# Fitting an antibody to a nucleotidyltransferase domain

How does an antibody hold a surface that mixes positive charges, hydrophobic side chains and strand backbone? That is the problem posed by this site on a nucleotidyltransferase domain-containing protein from a Chloroflexota bacterium. All structures and binding effects here are computed predictions, not measurements.

Target: MNPRRTRQVRTRKNKRVAPREIRAVVKKITQHFDPERVILFGSYAYGKPNAFSDVDLLVVLKTHERPRAKQIEIVRALSPHPFGMDILVRTPEQLEQRIRLGDPFMQEIAQRGKVLYERPRR

Starting antibody Fv: VH: EVQLQESGPSLVKPSQTLSLTCSVTGDSVDLGRWSWIRKFPGNKLEYMGYIHIDGNTYYHPSLKSRISITRDTSKNQYYLQLNSVTTEDTATYYCASDWQQVWGAGTTVTVSS VL: DIVLTQSPATLSVTPGDSVSLSCRASQSVVFDLHWYQQKSHESPRLLIKYALLRMSGIPSRFSGSGSGTDFTLSINSVETEDFGMYFCQQTAYSPSTFGGGTKLEIK

The two are predicted to dock like this:
């Protein structure tokens, strides 16, 4: 049986996440958590994302809480998630330390990541 | 790969408005931070300001009364306007992506009668 | 505004020499200090990000060091293509500022 249907060819939404969608998430993060910096990394920053790729964000903020606890808080505040995303949290000091210690993951983010937000200082 | 290209007049008369365009390819001006930087005769660099992801701007305090940075996301362009120019505004003007720290080739603007 | 003082203003060398370029900040910028090269008639090219991270495609003879207020760009065995202007930039405070530059020229 030829499955050639005369049905309308549906618009396939096999699309990567659009810049405006990423901007909306970054805006929510900045409004609720007042970070120092939000950095896009991974395939959306320097790779070839597909429709199933997560948007990877490093949120740099000062906190007296453990960064992992802050990660969970941010992920919950962004729910329901409009697309797949990974949220990492580091303090400014932790980011510097990991770079100087030669952490290849954090060095790649620092070199190739796209800063989407940076708090004005002064 | 992101590329930036400045365009605009090479000569502007004193008291007029300098208007420059930055055309961006390989990335979206709708996301990130996009700046203007100028280099004076004598190789002094000045960070003039930027337009941010949410459309908010930052301007160097010395320029705040005369500068405007805007964007048109449909054309993937952003713009510099500098009002009331003097000969001291003669410089090479660069647009730049702050997030990728990539600069355009620059355009030299002379302010002279 | 954070003042970045680069020294020396001019450095005259022959190819093969090793050199160090200094950038000193008027207050701590932690590690938010970046190095650019600009050759005649070219746009600035980012060499070193965050004081020590050499960008992809930059030859290994370039290295960066320092933190806080004192930063160094080192070039081991200068090649003829390295002559030009070198600028440091801080991005820790607004407005972002640049050093006055060091001209690396052939002796």
């Amino acid at each position: 049986m030829n499955p050639r249907r005369t049905r309308q060819v549906r618009t396939r939404k096999n699309k990567r996440v659009a810049p405006r969608e990423i901007r909306a998430v970054v805006k929510k993060i900045t409004q609720h958590f007042d970070p120092e910096r939000v950095i896009l990394f991974g395939s959306y920053a320097y790779g070839k994302p597909n429709a199933f790729s997560d948007v990877d964000l490093l949120v740099v903020l000062k906190t007296h809480e453990r960064p992992r606890a802050k990660q969970i808080e941010i992920v919950r505040a962004l729910s329901p998630h409009p697309f797949g995303m990974d949220i990492l949290v580091r303090t400014p000091e932790q980011l510097e330390q990991r770079i100087r210690l030669g952490d290849p993951f954090m060095q790649e983010i620092a070199q190739r990541g796209k800063v989407l937000y940076e708090r004005p200082r002064r | 790969e992101v590329q930036l290209q400045e365009s605009g007049p090479s000569l502007v008369k004193p008291s007029q408005t300098l208007s420059l365009t930055c055309s961006v390819t390989g990335d979206s001006v709708d996301l990130g931070r996009w700046s203007w930087i100028r280099k004076f005769p004598g190789n002094k660099l000045e960070y003039m300001g930027y337009i941010h992801i949410d459309g908010n701007t930052y301007y160097h305090p010395s320029l705040k009364s005369r500068i405007s940075i805007t964007r048109d996301t449909s054309k993937n362009q952003y713009y510099l306007q500098l009002n009331s120019v003097t000969t001291e505004d003669t410089a090479t003007y660069y647009c730049a992506s702050d997030w990728q720290q990539v600069w355009g080739a620059g355009t030299t603007v002379t302010v002279s009668s | 505004d954070i003042v970045l003082t680069q020294s020396p203003a001019t450095l005259s060398v022959t190819p093969g020499d090793s050199v160090s370029l200094s950038c000193r900040a008027s207050q701590s910028v932690v590690f938010d200090l970046h190095w650019y090269q600009q050759k005649s008639h070219e746009s600035p090219r980012l060499l070193i990000k965050y004081a020590l991270l050499r960008m992809s495609g930059i030859p290994s003879r370039f290295s960066g060091s320092g933190s806080g207020t004192d930063f160094t760009l080192s070039i081991n065995s200068v090649e003829t293509e390295d002559f030009g202007m070198y600028f440091c930039q801080q991005t820790a405070y607004s407005p972002s500022t640049f050093g006055g530059g060091t001209k690396l020229e052939i002796k």

Numbering is sequential along each chain. Binder residues carry VH or VL; unmarked residues are the target's. The baseline is the best design so far, initially the starting antibody.

## The flanking helices

VL L53 rests against I99, Q107, A110 and Q111, while VL A92 grazes R121. Could L to M at position 53, with A to L at position 92, cost some grip?

Result: Yes, the predicted grip loosens, and the baseline stays. No reliable pose emerges, so contacts cannot tell us why.

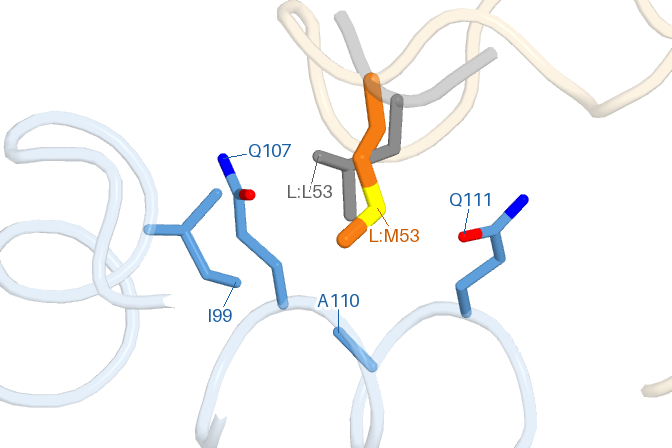
VL L53M near I99, Q107, A110 and Q111, with the old side chain gray, the new orange and target residues blue. These views use one predicted model apiece and draw its polar contacts as dashes; some don't hold up in repeat predictions, and the text doesn't count them.

VH I53 packs against R23, and VL D32 forms a salt bridge with R37. Rank I to K at VH position 53, plus D to Y at VL position 32, against the baseline: which binds more strongly?

Result: The baseline is predicted stronger. The variant's pose is uncertain; lysine may be repelled by R23, but neither edit is tested alone.

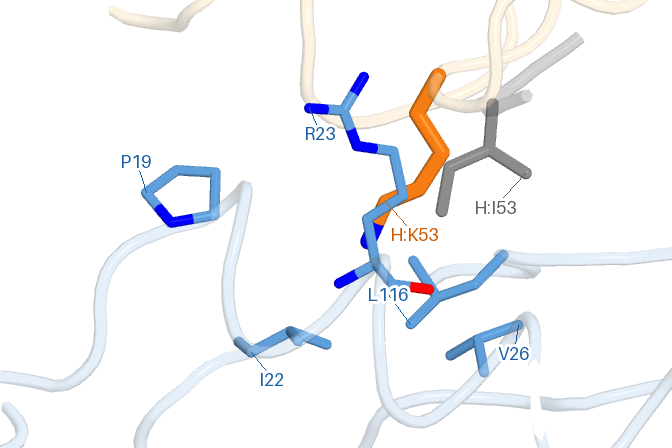
VH I53K, overlaid on the earlier pose, near I22, R23, V26 and L116.

## Along the target's strand

VH D30 pairs with R23; VH D98 has no steady partner. With D to E at position 30 and D to N at position 98, would the complex be more or less stable?

Result: Far more stable in the model, and both edits carry forward. VH E30 only brushes P19 and R20, while VH N98 touches K114 and hydrogen-bonds to the G113 and V115 backbone. Its amide can donate bonds that aspartate cannot, a plausible explanation, though the edits share the credit.

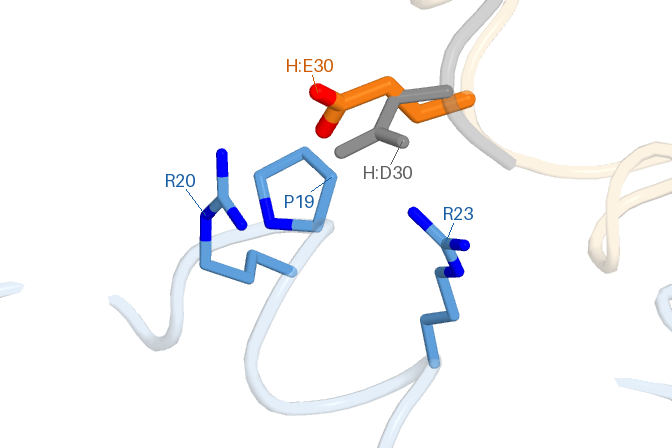
VH D30E near P19, R20 and R23.

VH H52 lies against Y117 and hydrogen-bonds to the L116 and E118 backbone. Is H to N at position 52 predicted to strengthen or weaken binding?

Result: It is predicted to strengthen it greatly, making a new baseline. VH N52 keeps the Y117 and E118 contacts but loses the L116 bond, and VH E30 now pairs with R23. The smaller side chain may let the loops settle more closely.

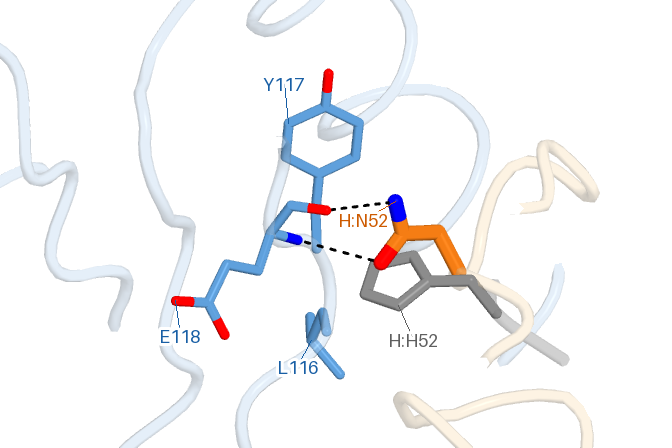
VH H52N near L116, Y117 and E118.

VH R33 forms a salt bridge with E118 and meets V115 through packing and a backbone bond; VL A51 has no steady contact. Could R to L at VH position 33, with A to V at VL position 51, cost some grip?

Result: No, the predicted grip tightens, and both edits stay. VH L33 keeps the backbone bond, and VL V51 grazes R100. Shedding a positive charge near this basic target may outweigh the lost bridge, though neither edit is isolated.

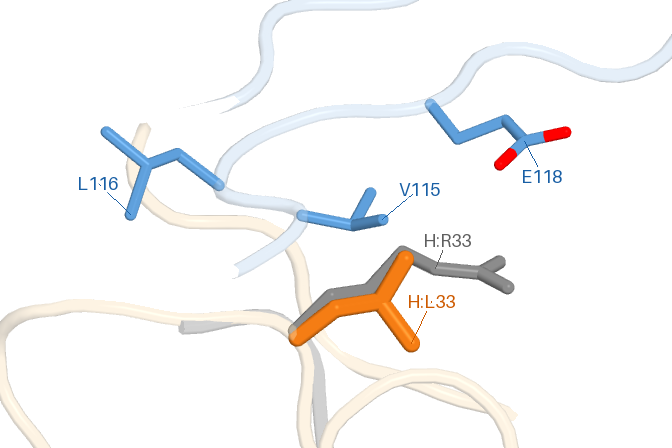
VH R33L near V115, L116 and E118.

## The tail and the rim

VL S94 touches P120. Rank S to Q at position 94 against the baseline: which binds more strongly?

Result: Neither; they look equivalent in prediction, so serine remains. Glutamine bonds to the R119 and R121 backbone, but VL D32 and VL Y93 lose R121, perhaps cancelling the gain.

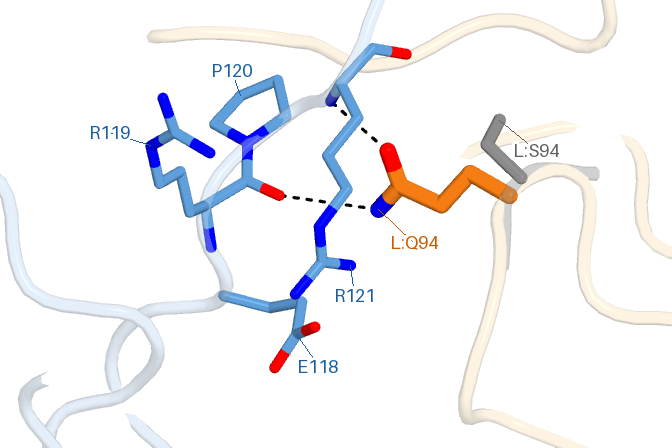
VL S94Q near R119, P120 and R121.

VL F31 covers L95, E96 and I99, and VL A92 skims R121. With F to Y at position 31 and A to P at position 92, would the complex be more or less stable?

Result: About equally stable as modelled, so the baseline holds. Tyrosine keeps E96 and I99 but loses L95; proline packs against R121 and makes a backbone bond with it. These may be even trades.

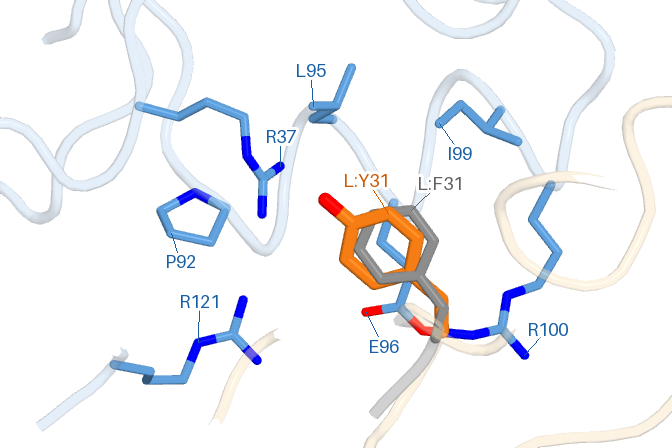
VL F31Y near L95, E96 and I99.

VL V51 just reaches R100. Is V to Y at position 51 predicted to strengthen or weaken binding?

Result: Neither; predicted binding stays about level, and valine remains. Tyrosine hydrogen-bonds to E96, possibly offset by VL G66 losing its bond to R100.

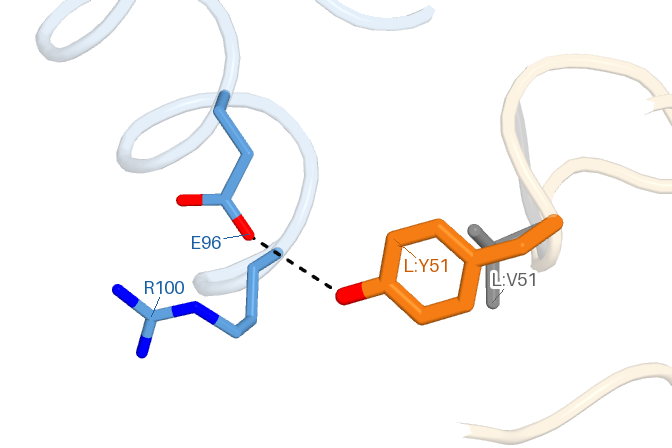
VL V51Y near E96 and R100.

VH Y50 bonds to the E118 backbone, and VL F31 covers L95, E96 and I99. Could Y to H at VH position 50, with F to V at VL position 31, cost some grip?

Result: No, the predicted grip is much as before, and the baseline stands. Histidine preserves the bond, valine touches E96 and R100, and VH N98 loses its backbone bonds. The contacts do not explain why those losses cost so little.

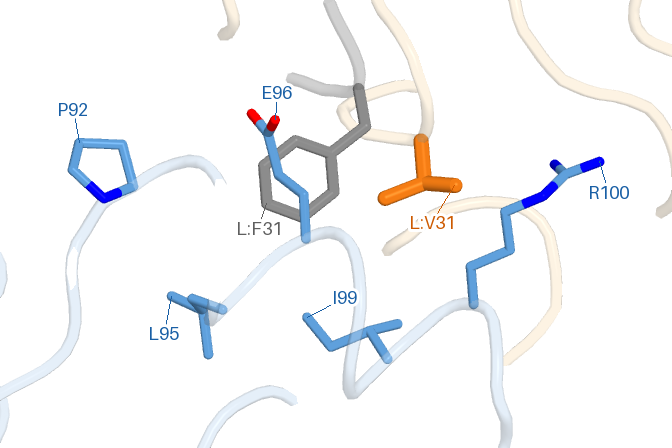
VL F31V near L95, E96, I99 and R100.

## Around the charged side chains

VH E30 touches P19 and R20 and pairs with R23; VH L33 bonds to V115 through its backbone. Rank E to V at position 30, plus L to I at position 33, against the baseline: which binds more strongly?

Result: They are predicted to be equivalent, so neither edit stays. Valine keeps the packing without the bridge, and isoleucine lies against V115, Y117 and E118. Nonpolar contact may compensate for the lost polar bonds.

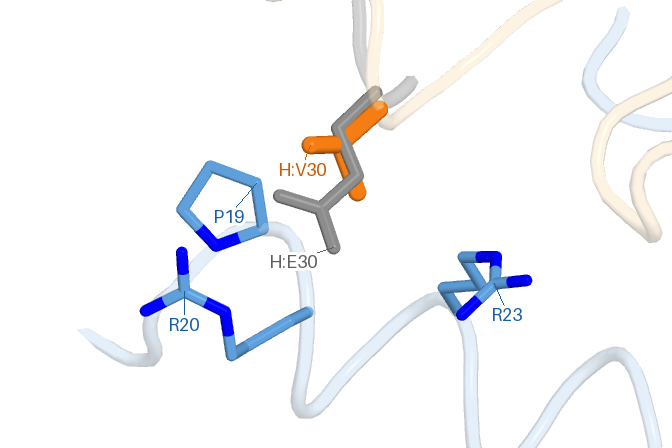
VH E30V near P19, R20 and R23.

VL A92 sits lightly against R121. With A to D at position 92, would the complex be more or less stable?

Result: Computed stability is about equal, and alanine remains. Aspartate forms a salt bridge with R121, but on a presumably mobile tail, that may merely repay the cost of displacing water.

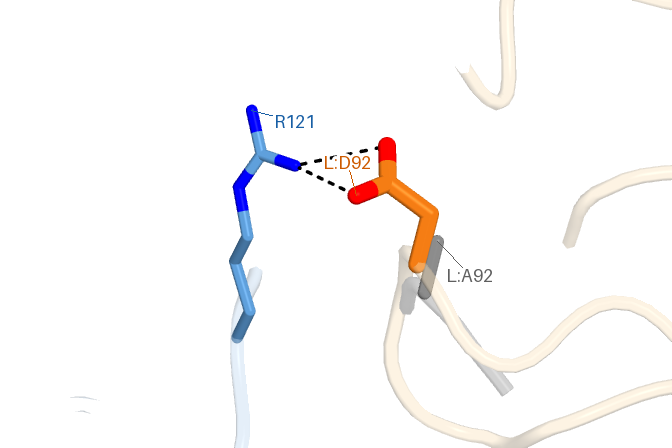
VL A92D near R121.

VL D32 pairs with R121 in this baseline. Is D to W at position 32 predicted to strengthen or weaken binding?

Result: Neither; predicted binding hardly moves, and aspartate stays. Tryptophan packs against R37, suggesting that the bridge is replaceable and a large ring can fit here.

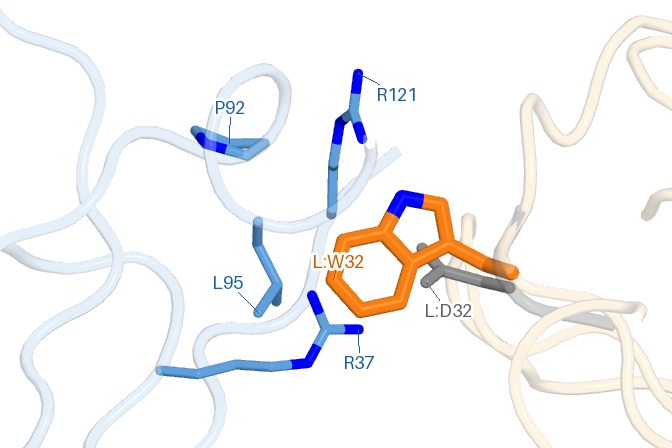
VL D32W near R37 and R121.

VH S28 touches P19, while VH N56 has no steady contact. Could S to D at position 28, with N to S at position 56, cost some grip?

Result: No, the predicted grip tightens, and both edits join the baseline. Aspartate still touches P19, and serine brushes Y117. Extra negative charge may suit this basic helix, but the direct contacts explain little and neither edit can be credited alone.

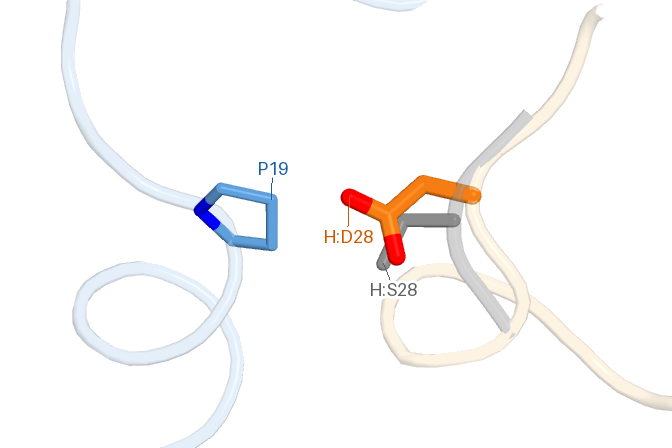
VH S28D near P19.

## Packing from helices to tail

VH I53 nestles against R23, V26 and L116, also pairing with the L116 backbone; VL V30 skims E96 and R100. Rank I to F at VH position 53, plus V to L at VL position 30, against the baseline: which binds more strongly?

Result: The baseline binds more strongly in prediction and stays. Phenylalanine adds K27, T30 and Y117, yet VH L31 loses L40, VH D54 loses Y117, and VL L30 has no steady partner. The ring may displace its neighbors, though the VL edit could also be responsible.

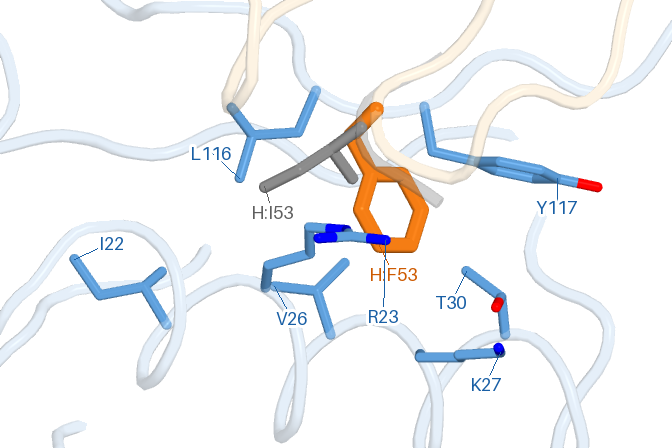
VH I53F near R23, V26, K27, T30, L116 and Y117.

VL K49 bonds to the A110 backbone; VL Y50 bonds to R37 and touches I99 and A110. With K to S at position 49 and Y to F at position 50, would the complex be more or less stable?

Result: About equally stable by prediction, leaving the baseline unchanged. Serine has no steady contact, and phenylalanine keeps only A110. VL D32 gains a bridge to R37, which may compensate.

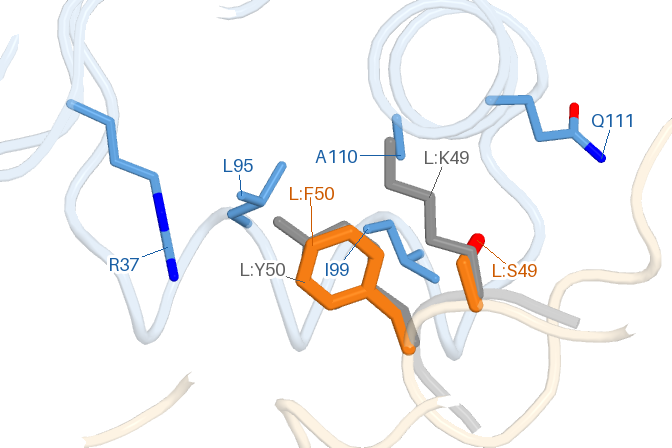
VL Y50F and K49S near R37, I99 and A110.

VL Y93 leans on R122. Is Y to Q at position 93 predicted to strengthen or weaken binding?

Result: Neither; predicted binding is about the same, and tyrosine stays. Glutamine also touches R122, so the ring seems unnecessary.

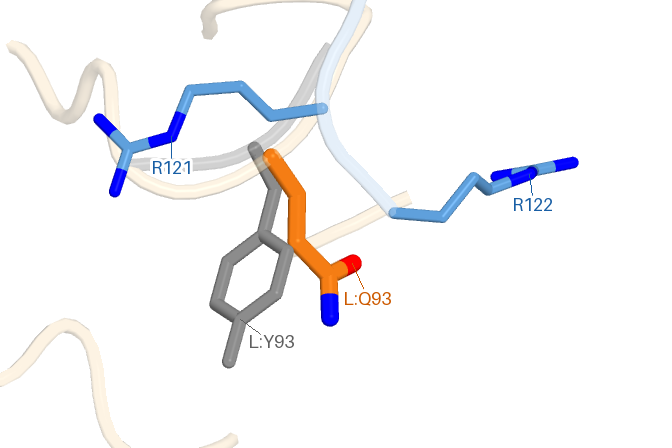
VL Y93Q near R121 and R122.

## What the target asks of a binder

The best design carries VH S28D, D30E, R33L, H52N, N56S and D98N, plus VL A51V. It has a confidently modelled interface and is predicted to bind far better than the start.

Final design: VH: EVQLQESGPSLVKPSQTLSLTCSVTGDDVELGLWSWIRKFPGNKLEYMGYINIDGSTYYHPSLKSRISITRDTSKNQYYLQLNSVTTEDTATYYCASNWQQVWGAGTTVTVSS VL: DIVLTQSPATLSVTPGDSVSLSCRASQSVVFDLHWYQQKSHESPRLLIKYVLLRMSGIPSRFSGSGSGTDFTLSINSVETEDFGMYFCQQTAYSPSTFGGGTKLEIK

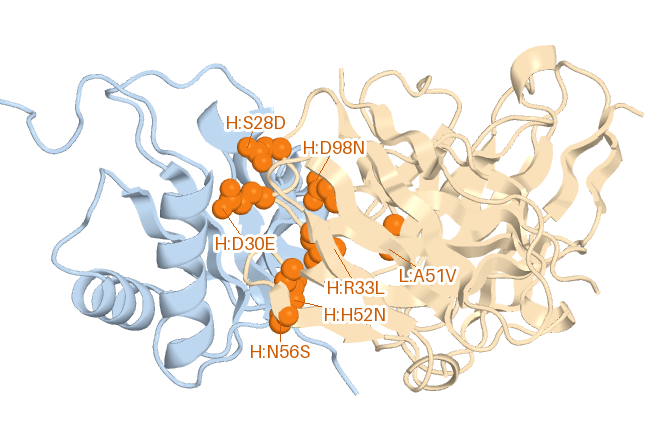
The final complex, with the target pale blue, the binder pale orange and side chains that differ from the start as orange spheres.

The predictions favor a binder that follows the backbone from G113 to E118. Asparagine at VH position 52 has the clearest support, while VH N98 arrives in a paired edit. VH L31, L33, I53 and W99 supply hydrophobic packing around this strand. Acidic VH D27, D28 and E30 suit the region around K114, P19 and R23, although the R23 bridge appears replaceable.

On the other flank, VL F31 and L53 cover the helical surface around I99, with VL position 31 tolerating other side chains. Extra bonds to the R119–R122 tail bring no predicted gain.

The predictions advise caution with lysine or a bulky ring at VH position 53, and with methionine at VL position 53, though each is tested only alongside another edit. They also warn against assuming that more contacts will raise predicted affinity.